Q: The target is a DUF7006 family protein from Enterococcus faecium: METNNFKTQYIDRFVVLKEQILQEQDFEIYNYVLELQKELINAIEKISKDTFWHVFPKILAVDSKISLLEKLFPLRKEFQLRGIHLINLIEKDYRTFNKENFGYNLTERCVSSIIFFVD

The starting minibinder is: MTKKEKEQAEAEMLIQLIQAMLEFNRYLRKNLKNLDSKKVKKKAKELFDKGMDLANANPDLDDEFKQEVRDSMKRQFKMLYAMALAMKAAQ

Folding the sequences together gives this model.
Amino acid sequence: METNNFKTQYIDRFVVLKEQILQEQDFEIYNYVLELQKELINAIEKISKDTFWHVFPKILAVDSKISLLEKLFPLRKEFQLRGIHLINLIEKDYRTFNKENFGYNLTERCVSSIIFFVD
Amino acid sequence: MTKKEKEQAEAEMLIQLIQAMLEFNRYLRKNLKNLDSKKVKKKAKELFDKGMDLANANPDLDDEFKQEVRDSMKRQFKMLYAMALAMKAAQ
């Protein structure tokens, strides 16, 4: 039942986030959150010895994007971040950081890029 | 132990390790302004040990698998810490 507990922790976060977004009628961000939820649940259900290195980067990516969205969505009016502009900011920030600093695709392998920061 | 039961036990171990890695990432991001290496290493060990508790207690899991996961987990924690340091430096 560990998989169900893991999914439930995220489902609760998604419910809170979706409710806030619907109150503001931001359907672009709402659909973005739905797609993040689908991606995360699918990755969690596929966790195995053989798939771990494929699915963990996906899980980490969604967790990071949700966390950033949770932080930025309350501030959206102050920064005039709406709909697609907020989505693009989240997606750009995540892609640029990972490519510039680690030189690898997180969907394949994480290991080979760590070294230059940890030595 | 059946093949299906072994695969389920491996998945449960991996889920617990993933949760530990995500918790470590959240800790690092929450503490970007104060990434003291001693505190970060202590937190990493705490979460690593917590994540390995079920695997270490399960004699049915292959020792080679346990060691491979342990080594991979250490590399992932180092990557997460390196990512956090890079984020701090970009501020």

All structures and binding effects here are computed predictions, not experimental findings.

In the first trial, is the p.Met21Ile/p.Arg26Leu/p.Ala82Ile binder predicted to be worse than this starting template?

A: Binder Met21 packs against target Phe52 and Phe56, Arg26 forms a salt bridge with target Asp63 near the like-charged Arg13, and Ala82 has no steady partner. Yes, predicted binding is worse. No reliable pose emerges; losing the packing or the bridge could be responsible.

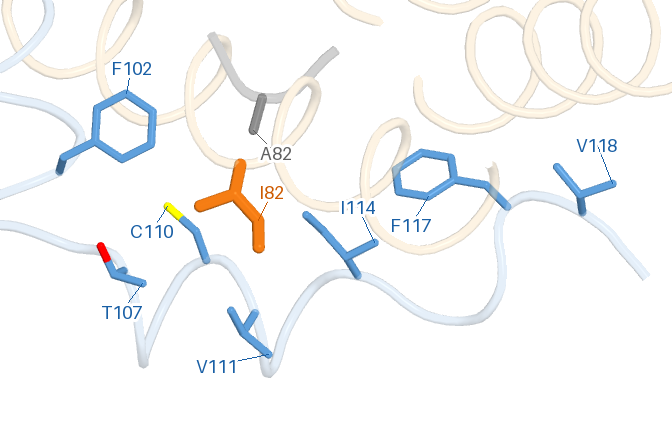
Binder p.Ala82Ile near target Cys110 and Ile114, with the old side chain gray, the new one orange and target residues blue. The close-ups each come from a single predicted structure, whose polar contacts are dashed; the text follows the consensus of the predictions, so the two can differ.

Q: Is p.Ala86Met worth making?

A: Binder Ala86 rests against target Phe97. Probably not; binding is predicted to fall. The variant's placement is uncertain, but methionine may be too bulky here.

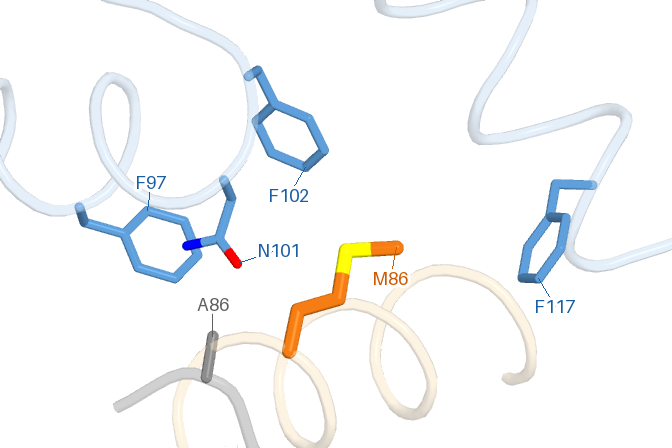
Binder p.Ala86Met near target Phe97 and Phe102.

Q: What does p.Ile15Tyr/p.Met21Gln/p.Arg75Val do to binding?

A: Binder Ile15 contacts target Glu2, Thr3 and Phe6, Met21 meets target Phe52 and Phe56, and Arg75 has no lasting contact. Modelled binding weakens, with no clear pose. Two nonpolar contacts turn more polar, which may hurt, though neither effect is isolated.

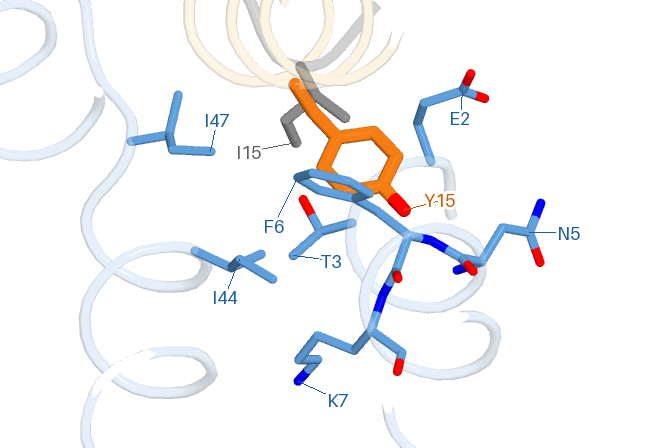
Binder p.Ile15Tyr, overlaid on the template's pose, near target Glu2, Thr3 and Phe6.

Q: Is p.Leu22Ile expected to be worse at binding than the template?

A: Binder Leu22 sits among target Phe6, Ile59, Leu60 and Asp63. Yes, it is predicted to be worse, and its contacts are unresolved. Isoleucine is just as large but branches nearer the backbone, so shape probably matters.

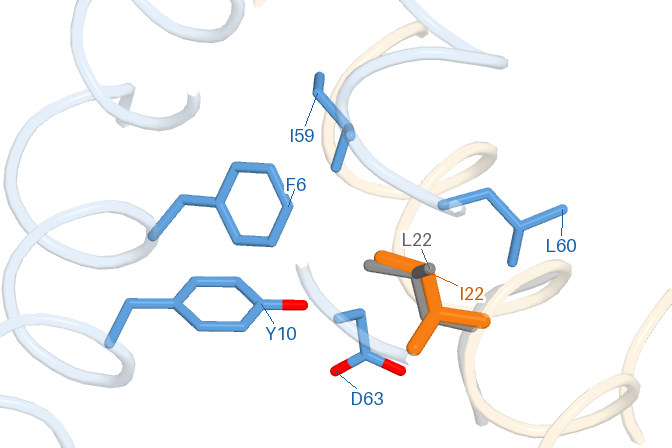
Binder p.Leu22Ile near target Phe6, Ile59 and Leu60.

Q: How about p.Leu22Val/p.Met83Ile? Worth it?

A: Binder Leu22 occupies that same patch, while Met83 lies against target Phe97 and Phe102. Probably not; weaker binding is expected. The pose is doubtful. Both new residues branch beside the backbone, which may suit these helices poorly.

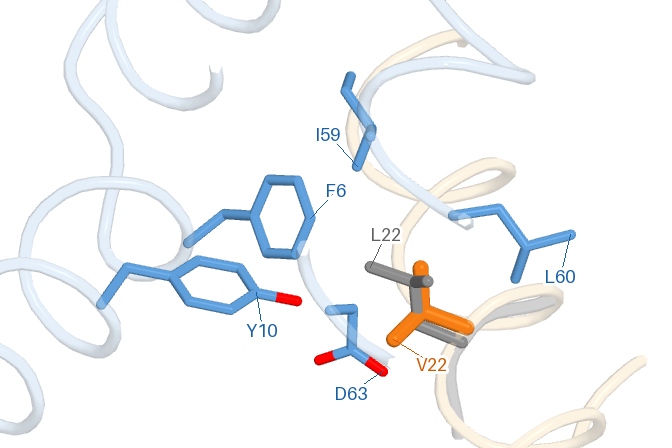
Binder p.Leu22Val near target Phe6, Ile59 and Leu60.

Q: How does p.Ile15Phe/p.Leu22Glu affect binding?

A: Binder Ile15 and Leu22 share target Phe6, and Leu22 also reaches target Asp63. Computed binding weakens, without a dependable pose. Glutamate would put charge in a largely nonpolar patch beside another acid, though the bulkier phenylalanine may also contribute.

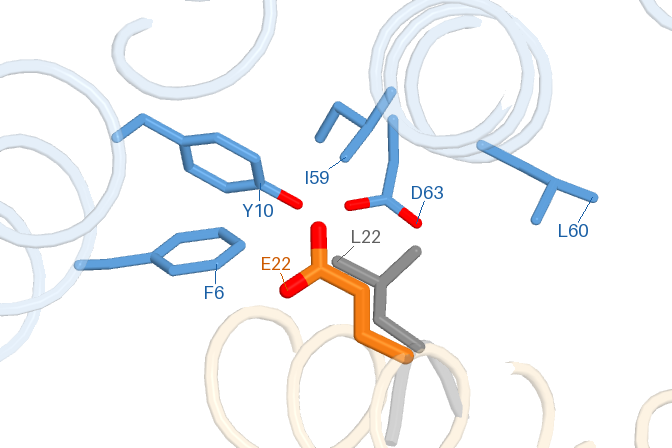
Binder p.Leu22Glu, overlaid on the template's pose, near target Leu60 and Asp63.

Q: Is predicted binding lower for p.Ile18Asp/p.Met21Pro/p.Lys78Phe than for the template?

A: Binder Ile18 nestles among target Phe6, Ile47, Phe52, Phe56 and Ile59. Met21 shares target Phe52 and Phe56, and Lys78 grazes target Ile114 and Val118. Yes, the prediction is worse. No trustworthy pose results; aspartate would probably bury a charge, and proline may disrupt the first helix.

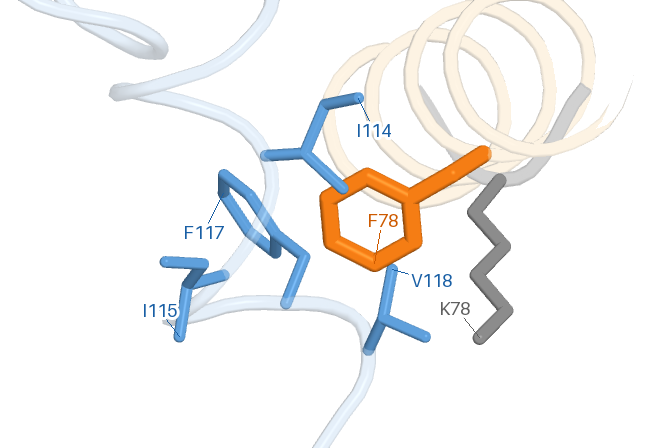
Binder p.Lys78Phe, overlaid on the template's pose, near target Ile114 and Val118.

Q: Would p.Asp49Asn/p.Lys78Met/p.Met87Glu be worthwhile?

A: Binder Asp49 has no stable contact, Lys78 brushes target Ile114 and Val118, and Met87 leans on target Phe97. Not for binding; no change is expected. Met78 only skims target Ile114, and Glu87 loosens the Phe97 contact, while binder Phe24 and Ala44 reach target Phe117. Gains and losses may cancel.

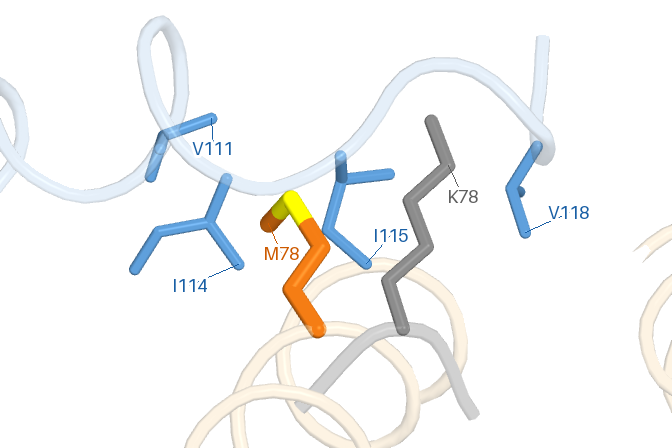
Binder p.Lys78Met near target Ile114 and Val118.

Q: What does p.Lys78Met do alone?

A: The template still has Lys78, lightly touching target Ile114 and Val118. The substitution strengthens predicted binding and joins the template. Met78 settles against target Ile114 and Phe117, suggesting an uncharged chain suits this greasy surface. Binder Ala44 and Phe77 also gain target Phe117, and binder Met21 gains target Trp53.

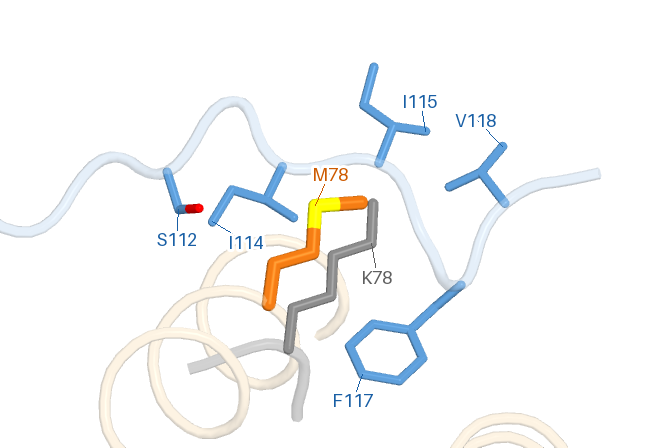
Binder p.Lys78Met near target Ile114 and Phe117.

Q: Is p.Leu14Phe worse than this new template?

A: Binder Leu14 fits against target Ile47, Ser48 and Phe52. Yes, modelled binding is worse. Phe14 trades target Ile47 for Lys49, while binder Met78 picks up target Cys110. The rigid ring probably fits less snugly than leucine.

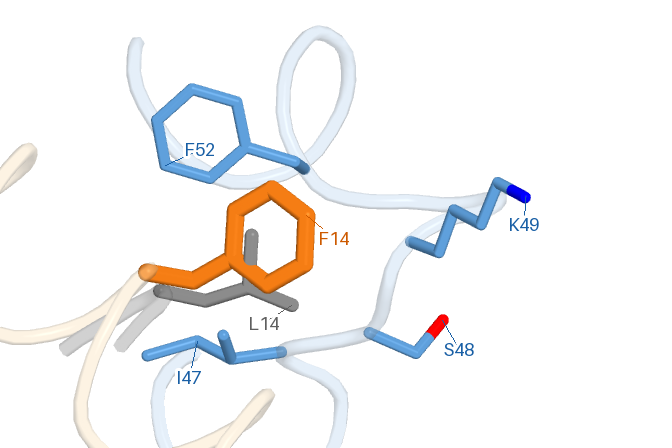
Binder p.Leu14Phe near target Ile47, Lys49 and Phe52.

Q: Is there value in p.Gln8Glu/p.Glu12Asn?

A: Binder Gln8 grazes target Met1 and Glu2, and Glu12 lies against that same glutamate. Not for binding, which is predicted to stay similar. Glu8 loses contact and Asn12 hardly reaches target Glu2. Perhaps in compensation, binder Asn25 hydrogen-bonds to target Ser64 and binder Leu80 meets target Leu60.

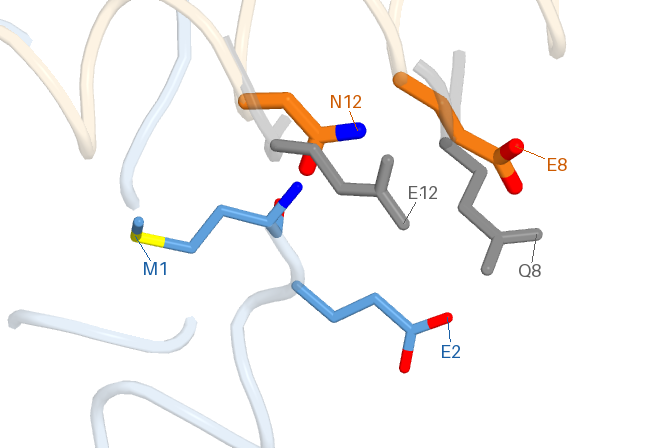
Binder p.Gln8Glu/p.Glu12Asn near target Met1 and Glu2.

Q: What happens to binding with p.Arg29Met/p.Met78Lys/p.Ala82Ser?

A: Binder Arg29 forms a salt bridge with target Asp93, Met78 covers target Ile114 and Phe117, and Ala82 brushes target Ile114. Predicted binding weakens sharply, leaving no credible pose. Undoing the helpful methionine probably contributes, as may removing the bridge.

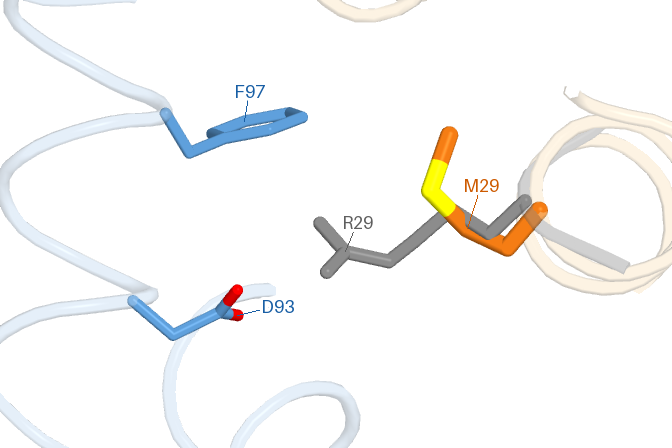
Binder p.Arg29Met, overlaid on the template's pose, near target Asp93 and Phe97.

Q: Is p.Leu14Lys/p.Met21Ala modelled as a worse binder than the template?

A: Binder Leu14 contacts target Ile47, Ser48 and Phe52, while Met21 spans target Phe52, Trp53 and Phe56. Yes, it is computed to be far worse, with no settled placement. Lysine would bring like charge near target Lys49, and alanine probably leaves the aromatic rings uncovered.

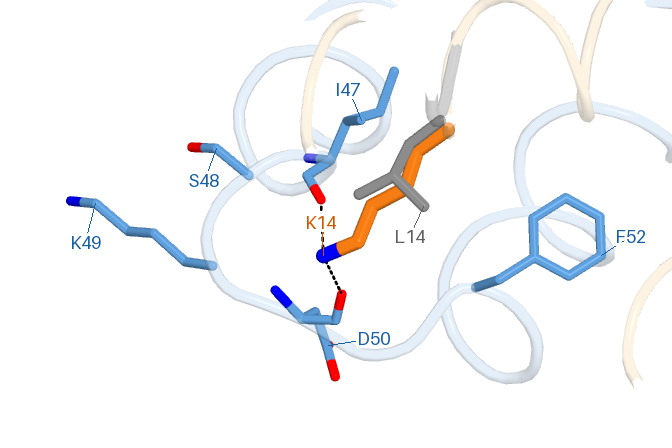
Binder p.Leu14Lys near target Ile47, Lys49 and Phe52.

Q: What about p.Glu12Gln/p.Ala82Ser? Worth it?

A: Binder Glu12 abuts target Glu2, and Ala82 just reaches target Ile114. Probably, yes. A binding gain is predicted, and both substitutions enter the template. Gln12 keeps its contact without the negative charge. Ser82 hydrogen-bonds to target Ser113 and the Arg109 backbone, and binder Asn25 to target Ser64. Reduced repulsion, new bonds or both could explain it.

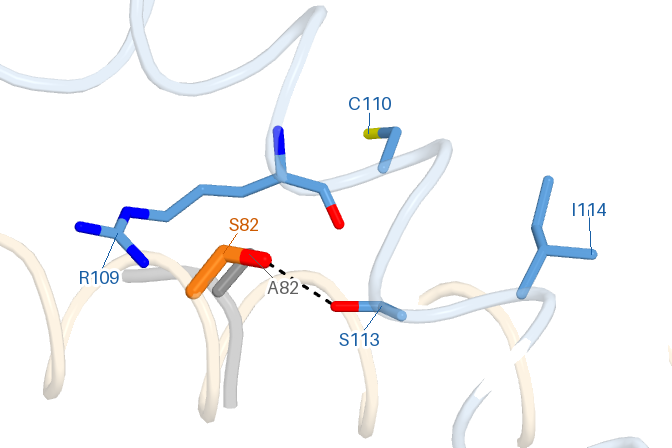
Binder p.Ala82Ser near target Arg109 and Ser113.

Q: What does p.Ala11Lys/p.Lys66Arg/p.Arg75Asp do?

A: None of the old residues touches the target consistently. Nothing notable happens; predicted binding holds steady, and the template stays. Lys11 merely brushes target Thr3, Glu45 and Ile47, and the other two remain unengaged, which may explain the result. Binder Ser82 adds contact with target Phe102.

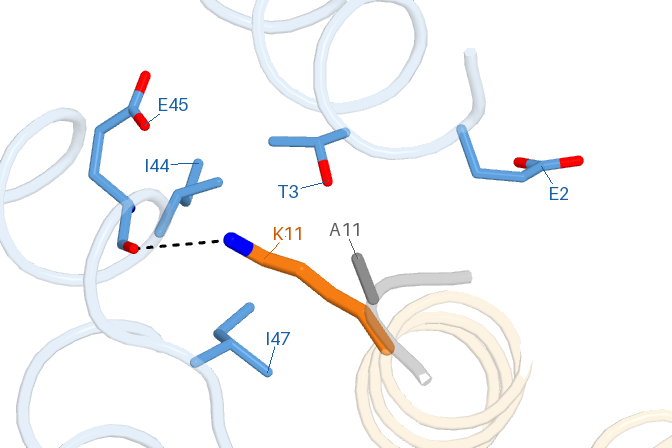
Binder p.Ala11Lys near target Thr3, Glu45 and Ile47.

Q: Is p.Ala11Lys/p.Val40Ala/p.Asp60Asn expected to be worse at binding than the template?

A: Binder Val40 touches target Phe116, while Ala11 and the loop residue Asp60 lack steady partners. No, it is predicted to be far better, and becomes the template. The pose shifts: Lys11 hydrogen-bonds to the backbone of target Glu45, the Asn60 backbone bonds to target Lys49, and Ala40 has no steady contact. Binder Arg29 gains a salt bridge with target Asp63, while Asn25 loses its bond to target Ser64. Removing an acid near a target lysine is no obvious advantage, so the repositioning may matter most. No single substitution can take the credit.

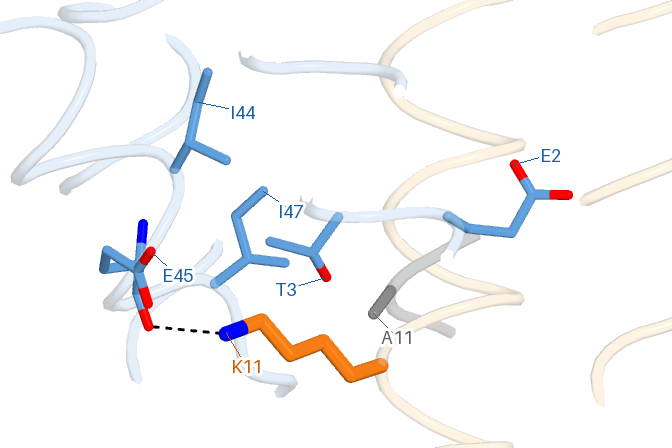
Binder p.Ala11Lys near target Ile44, Glu45 and Ile47.

Q: Which design is best overall?

A: This latest template, with p.Ala11Lys/p.Glu12Gln/p.Val40Ala/p.Asp60Asn/p.Lys78Met/p.Ala82Ser, has a confidently modelled interface and far better predicted binding than the start: MTKKEKEQAEKQMLIQLIQAMLEFNRYLRKNLKNLDSKKAKKKAKELFDKGMDLANANPNLDDEFKQEVRDSMKRQFMMLYSMALAMKAAQ

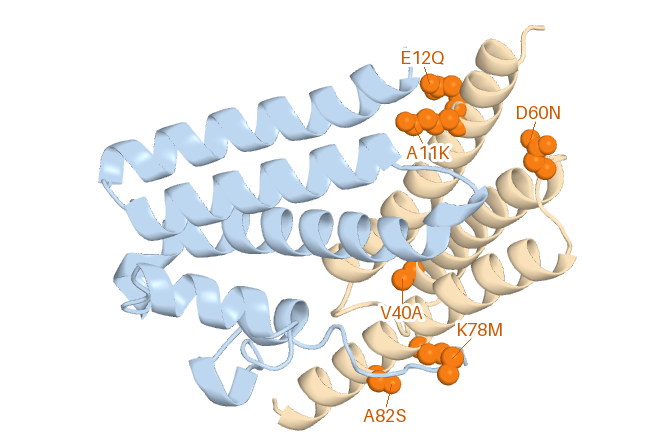
The final complex, with the target pale blue, the binder pale orange and substituted side chains as orange spheres.

Q: What does this target want from a binder?

A: The predictions favor a nonpolar helix face, binder Leu14, Ile15, Ile18, Met21 and Leu22, against target Phe6, Ile47, Phe52, Phe56, Ile59 and Leu60. Alongside it, binder Arg26 and Arg29 pair with target Asp63, and Phe65, Glu68, Val69 and Ser72 on the binder's third helix surround target Trp53.

Predicted gains come from outside that core. Methionine at binder position 78 is the only one isolated. Neutral Gln12 with small, polar Ser82 is favored as a pair, and Lys11, Ala40 and Asn60 as a group, although Met78 and Ser82 are not among the final pose's steady contacts.

The predictions disfavor reshaping binder Leu14 or Leu22, even with nonpolar replacements, and enlarging Ala86 to methionine. Putting charge or proline into the nonpolar face, replacing Met21 and removing the bridging arginines also look costly, though that evidence comes only from combined substitutions.